# Side-chain replacements in a minibinder against a Paenibacillus DUF6933 protein

The target was a DUF6933 domain-containing protein from Paenibacillus, and the binder was a helical miniprotein of 68 residues. All structures and binding effects described here came from computation, with nothing measured.

Target sequence: MLVIRSTKNLLRDMKIDKTITTIDIADPFFSWHANLVFVNKRKHIVLINDLSRLSLTLAGIRSTQYKNLENIFKEQLKNYLISENINNSTINEYLNECNEAVYTTTNNRSVLGTLNDIVLIMQEVGKEFDNYYDLNRWNNDRVYKSIDLNNQREYLRPIDLFNKELEKRYIGLFDS

Starting design: QISEAEERFKRRLEIFIKKIKALKKKLKKKGDDSDDKGRLKKLKKLVYRMGDRFMDRKEVFRILEEDQ

The starting design sat with two helices against the target (below, every residue numbered above 100 is the target's). On helix 1, Ile2 touched Tyr155, Arg8 formed a salt bridge with Asp141, and Arg12 lay against Trp138 and hydrogen-bonded to its backbone. Phe16 covered Ile121, Glu124 and Val125, while Lys19 paired with Glu124.

On helix 2, Arg39 and Arg49 formed salt bridges with Glu124 and Asp117, and Leu43 and Leu46 rested on the target helix around Leu120. In the following loop, Arg53 met Tyr144, and Phe54 met Val143 and Tyr155. This design served as the current lead until a mutant surpassed it.

## 1. Phe16Tyr/Leu46Trp

Against the target, the Phe16Tyr/Leu46Trp form was predicted to perform worse than the current lead. It could not be placed reliably on the target. Both original side chains had touched Ile121, so enlarging them together may have crowded that patch.

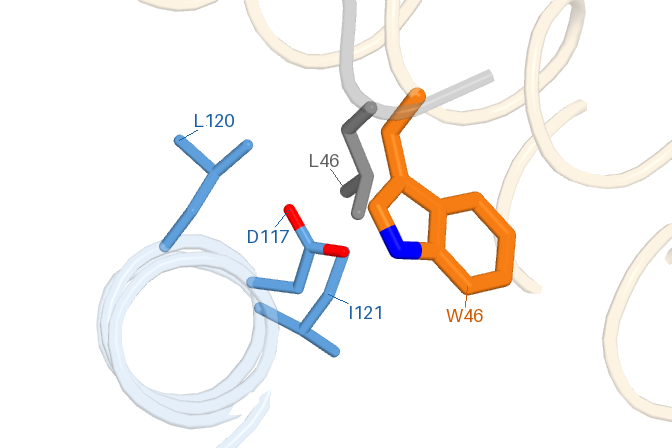
Leu46Trp is shown near Asp117, Leu120 and Ile121, with the old side chain gray, the new one orange and target residues blue. Dashes in these pictures mark polar contacts in a single prediction; the text counts only contacts that most of the models share.

## 2. Phe9Gln

Once Phe9Gln was introduced, the modelled interaction strengthened. Phe9 had made no consistent contact, whereas Gln9 hydrogen-bonded to the backbone of Asp141 and leaned against Val143. An amide can satisfy an exposed backbone group as a phenyl ring cannot, which probably explained the gain. This mutant became the current lead.

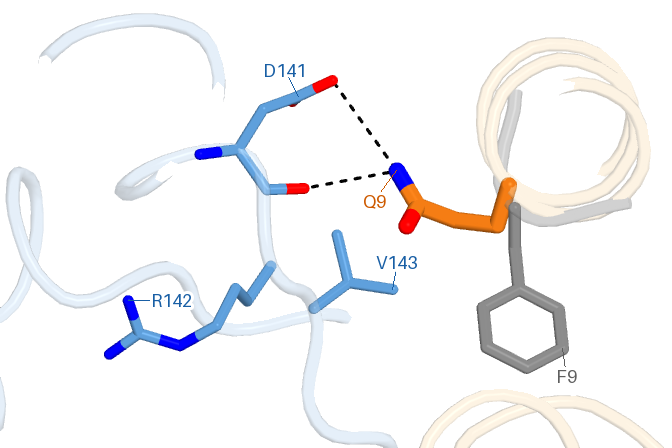
Phe9Gln is shown with target Asp141, Arg142 and Val143.

## 3. Ile2Phe/Phe16Tyr

The binder with Ile2Phe/Phe16Tyr was predicted to underperform the current lead. Phe2 lost the hold that Ile2 had on Tyr155. Tyr16 kept only Ile121, giving up Glu124, Val125 and Trp138, although binder Lys42 gained Leu120. Tyr16 had now appeared in two weaker mutants, suggesting that its hydroxyl suited this largely nonpolar patch poorly, but it was never tested alone.

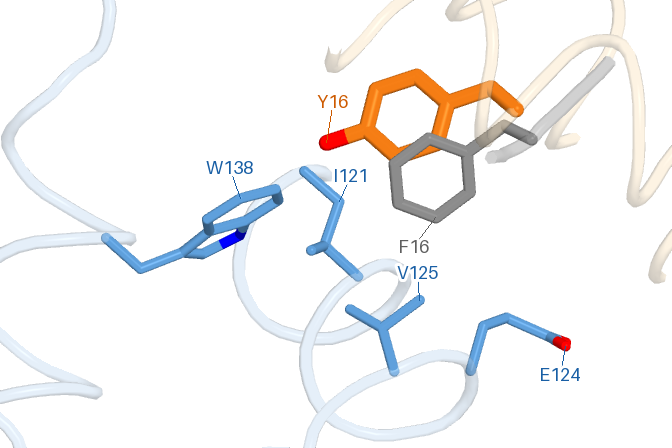
Phe16Tyr is shown with target Ile121, Glu124, Val125 and Trp138.

## 4. Arg12Asn/Lys19Arg/Arg39His/Leu43Phe

When we introduced Arg12Asn/Lys19Arg/Arg39His/Leu43Phe, we saw much looser predicted binding. No dependable complex emerged. Lys19, Arg39 and Leu43 had all converged on Glu124, and Arg12 had held Trp138. A shorter, mostly neutral histidine would struggle to replace the Arg39 salt bridge, but the damage could not be assigned to one replacement.

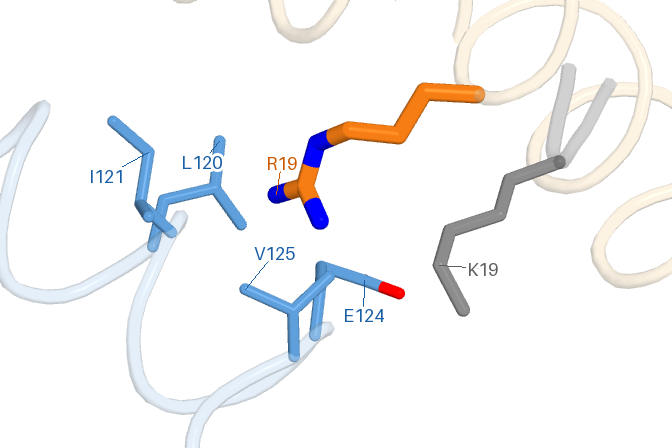
Lys19Arg, laid onto the earlier design's pose, is shown with target Leu120, Ile121, Glu124 and Val125.

## 5. Ile2Phe/Arg53Pro

In silico, Ile2Phe/Arg53Pro raised the expected affinity for the target. This time Phe2 stayed against Tyr155. Arg53 had touched Tyr144 and formed a salt bridge with Asp117; Pro53 instead settled against Val143 and Lys145, with a backbone hydrogen bond to the latter. Proline may have stiffened the loop in a shape suited to this target strand, though its effect was not separated from that of Phe2.

Elsewhere, binder Gln9 and Arg12 lost their hydrogen bonds to the target backbone, while Arg12 gained contact with Asp141 and Lys42 with Leu120. Both replacements were carried forward.

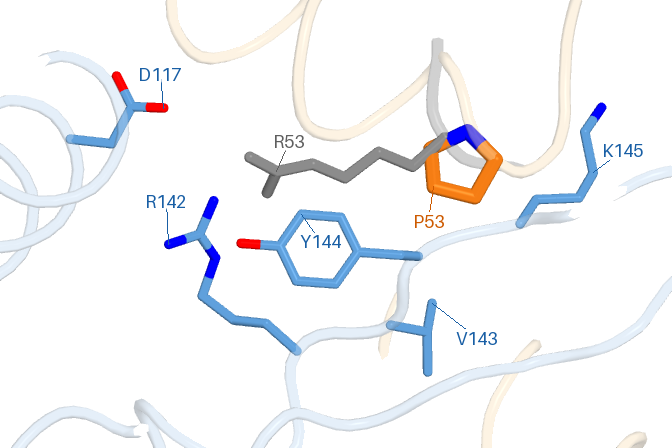
Arg53Pro is shown with target Asp117 and the stretch from Arg142 to Lys145.

## 6. Phe16Ile

Against the target, the Phe16Ile form was computed to perform better than the current lead. Ile16 retained only Trp138 of the ring's former partners, but binder Ile15 now reached Val125 and Glu128, and Lys19 reached Val125. The smaller side chain apparently let its neighbours settle onto the target helix. Ile16 was kept.

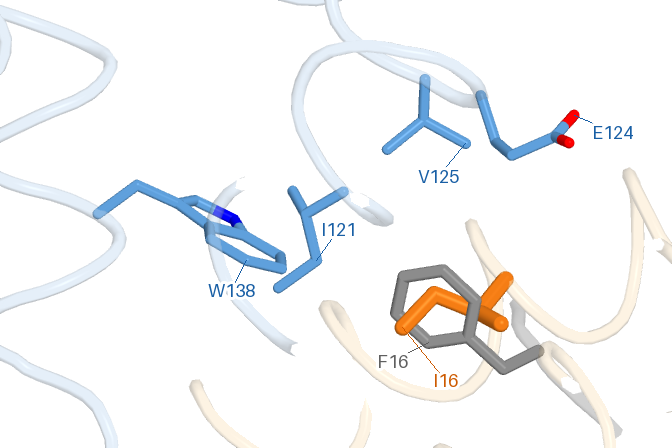
Phe16Ile is shown with target Ile121, Glu124, Val125 and Trp138.

## 7. Arg8Thr

Once Arg8Thr was introduced, the predicted interaction weakened sharply. Thr8 still touched Asp141 but could not form a salt bridge, and relief from the nearby positive charge of Arg157 evidently did not compensate. The Arg12–Asp141 and Lys19–Glu124 salt bridges and the Ile15–Glu128 contact also vanished, although Lys19 gained a hydrogen bond to the Glu124 backbone. Arg8 therefore seemed to steady much of helix 1, and it stayed.

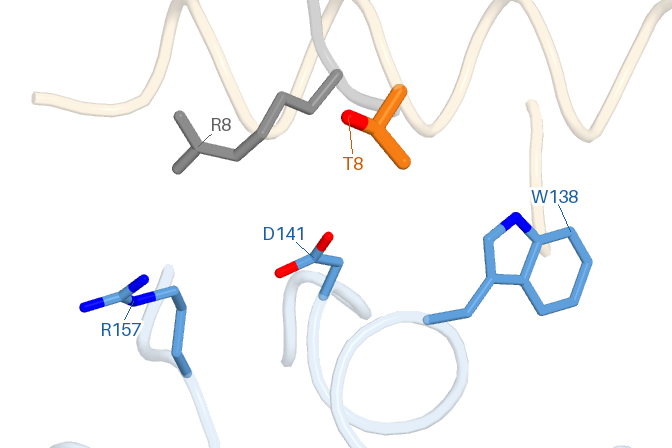
Arg8Thr is shown with target Trp138, Asp141 and Arg157.

## 8. Phe2His/Lys19Trp/Leu46Phe/Phe54Thr

The binder with Phe2His/Lys19Trp/Leu46Phe/Phe54Thr fell far short of the current lead in predicted binding. Its position on the target was uncertain. Trp19 removed the charge facing Glu124, Phe46 added bulk beside Leu120 and Ile121, and more polar residues replaced the rings facing Tyr155 and Val143. Any of these could have contributed.

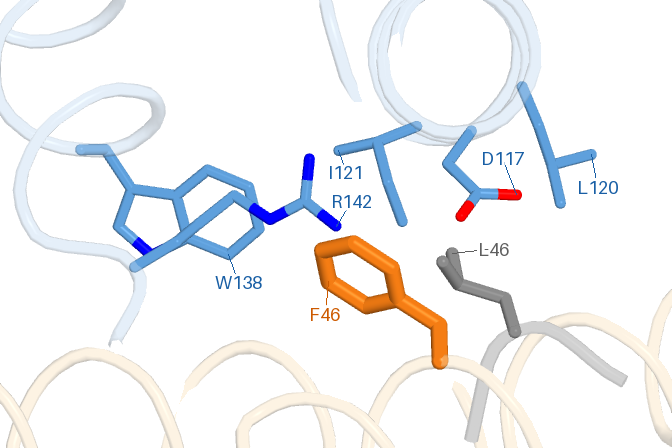
Leu46Phe is shown with target Asp117, Leu120, Ile121, Trp138 and Arg142.

## 9. Phe54Thr

When we introduced Phe54Thr alone, modelled binding was much looser. Phe54 had rested on Val143, but Thr54 found no lasting partner, and binder Met50 lost Arg142 as well. The loop probably needed a large hydrophobic side chain to reach this surface. This replacement could by itself have explained much of the previous mutant's decline.

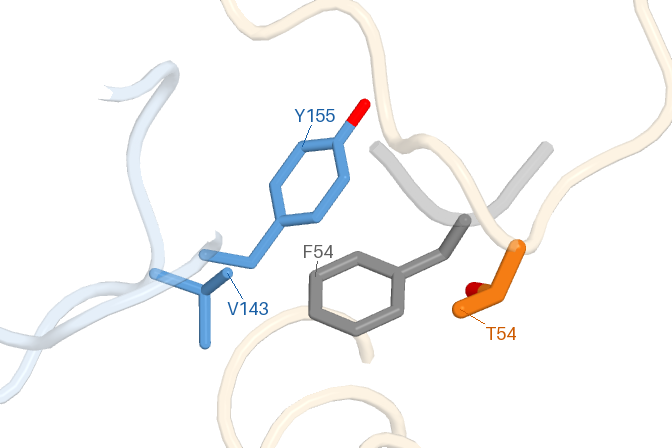
Phe54Thr is shown with target Val143 and Tyr155.

## 10. Phe2Ser/Arg12Phe

In silico, Phe2Ser/Arg12Phe lowered the expected affinity. The small Ser2 let go of Tyr155. Phe12 kept Trp138 and reached Phe129, but gave up Arg142 and the salt bridge with Asp141. The binder shifted, bringing its Arg8 against Trp138. The new aromatic contact apparently did not offset the combined losses, and neither replacement was kept.

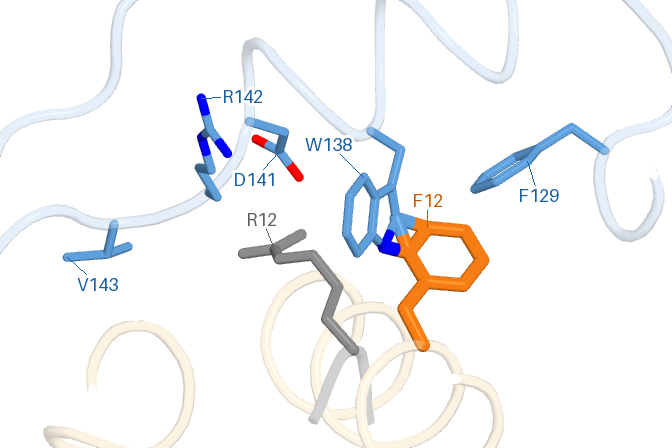
Arg12Phe is shown with target Phe129, Trp138, Asp141, Arg142 and Val143.

## 11. Phe2Leu/Leu46Gln/Arg49Ala

Against the target, the Phe2Leu/Leu46Gln/Arg49Ala form was predicted to perform far worse than the current lead. No trustworthy binding arrangement was found. Gln46 put a polar amide where leucine had met Leu120 and Ile121, and Ala49 removed the salt bridge with Asp117. Together these plausibly loosened helix 2, though the smaller Leu2 may also have mattered at Tyr155.

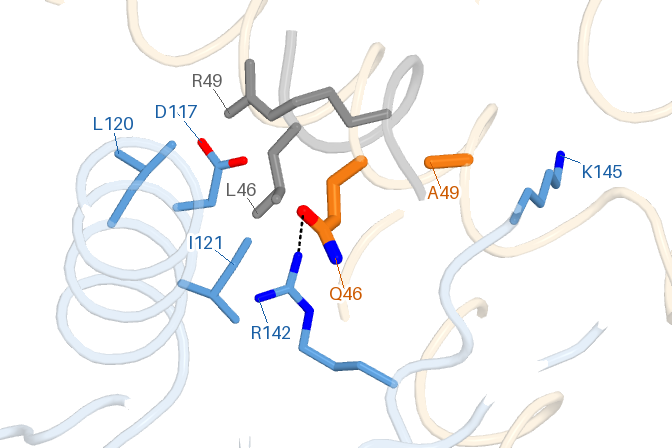
Leu46Gln and Arg49Ala are shown with target Asp117, Leu120, Ile121, Arg142 and Lys145.

## 12. Arg12Gln/Ile15Leu/Lys19Arg

Once Arg12Gln/Ile15Leu/Lys19Arg was introduced, the computed interaction strengthened. Gln12 gave up Asp141 but restored the hydrogen bond to the Trp138 backbone. Leu15 kept Val125 and Glu128 and extended to Phe129 and Trp138, suggesting a better fit to this hydrophobic patch. Arg19 preserved the salt bridge with Glu124 and added a hydrogen bond to its backbone.

Binder Arg8 lost its salt bridge with Asp141 and lay against Arg157, so its value probably went beyond that charge pair. All three replacements entered the current lead, with their individual shares unresolved.

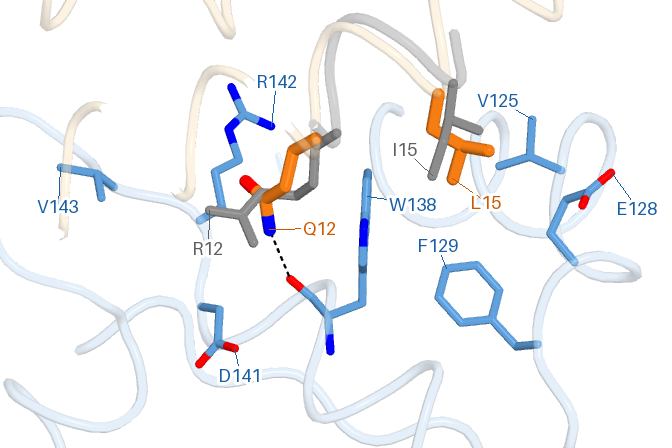
Arg12Gln and Ile15Leu are shown with target residues including Val125, Glu128, Phe129, Trp138 and Asp141.

## 13. Leu15Glu/Ile16Trp/Arg19Glu/Asp52Leu

The binder with Leu15Glu/Ile16Trp/Arg19Glu/Asp52Leu was predicted to underperform the current lead by a wide margin. The model could not settle on a placement. Glu15 and Glu19 would bring negative charge toward Glu128 and Glu124, and Trp16 added bulk where a smaller residue had helped. Asp52 had only grazed Lys145, making it a less likely cause.

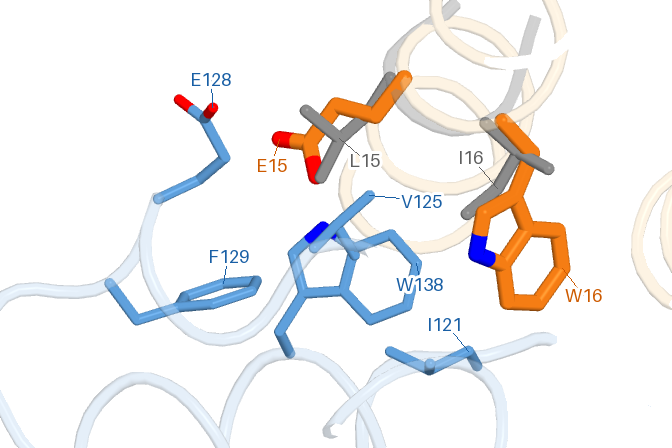
Ile16Trp and Leu15Glu, laid onto the earlier design's pose, are shown with target Ile121, Val125, Glu128, Phe129 and Trp138.

## 14. Leu13Ile

When we introduced Leu13Ile, predicted binding held about steady. Neither side chain engaged the target consistently. Binder Arg8 regained its salt bridge with Asp141 and Pro53 touched Val143, without an evident benefit. The current lead kept Leu13.

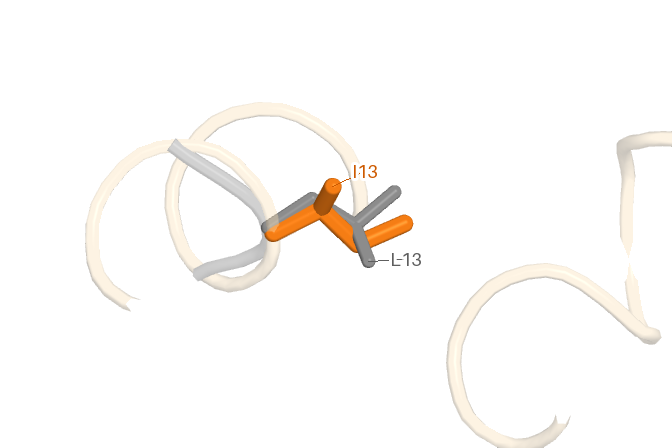
Leu13Ile is shown with no target residue close enough to be drawn.

## 15. Glu6Lys/Ile17Leu/Asp52Ser/Glu66Ala

In silico, Glu6Lys/Ile17Leu/Asp52Ser/Glu66Ala raised the expected affinity. None of the new side chains held a contact with the target, and the marginal Asp52–Lys145 contact disappeared. Binder Ala5 gained Tyr155, while Pro53 traded Tyr155 for Val143 and Tyr144. The contacts did not clearly explain the gain, which may have been indirect. All four replacements were kept.

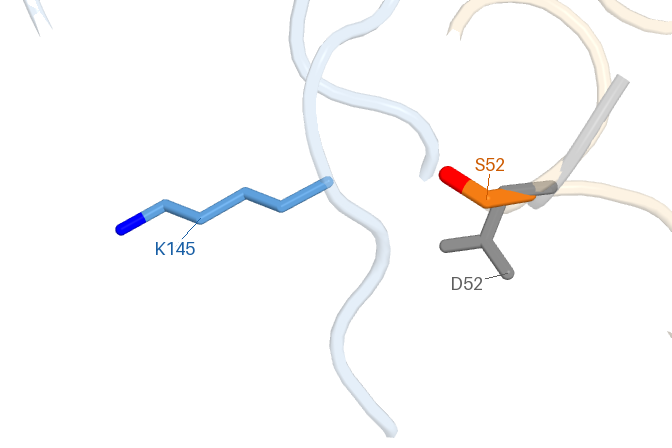
Asp52Ser is shown with target Lys145.

## The final design

Mutant 15 was the best overall, with a confidently modelled interface and far better predicted binding than the start. It carried Ile2Phe/Glu6Lys/Phe9Gln/Arg12Gln/Ile15Leu/Phe16Ile/Ile17Leu/Lys19Arg/Asp52Ser/Arg53Pro/Glu66Ala.

Final sequence: QFSEAKERQKRQLELILKRIKALKKKLKKKGDDSDDKGRLKKLKKLVYRMGSPFMDRKEVFRILEADQ

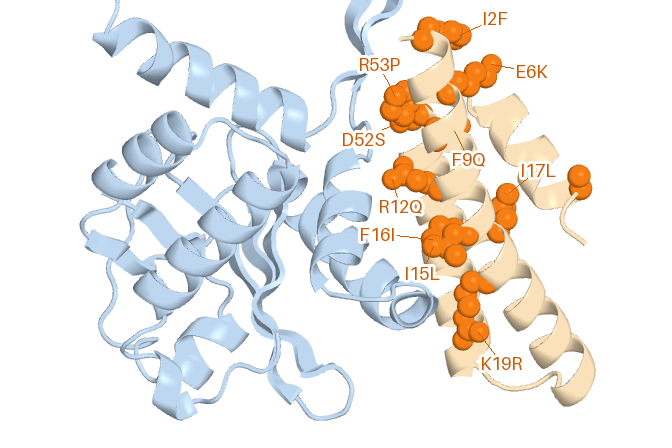
The whole final complex is shown with the target pale blue, the binder pale orange and side chains that differ from the start as orange spheres.

## What this target wanted from a binder

The predictions favored aliphatic side chains on the target's hydrophobic surfaces: Leu15 and Ile16 around Trp138, and Leu43 and Leu46 around Leu120. They favored positive residues facing its acidic groups, with Arg19 and Arg39 at Glu124, Arg49 at Asp117, and Arg8 beside Asp141. Glutamine suited position 12, where it bonded to the Trp138 backbone, and helped at position 9, although that residue's bond did not persist. Near Val143 and Tyr155, the favored combination was Phe2, Pro53 and Phe54.

The clearest replacements to avoid were threonine at positions 8 and 54, each strongly disfavored on its own. The predictions also argued against residues larger than phenylalanine at 16, aromatic or polar residues at 46, and acidic residues at 15 and 19, though that evidence came only from mutants with several replacements.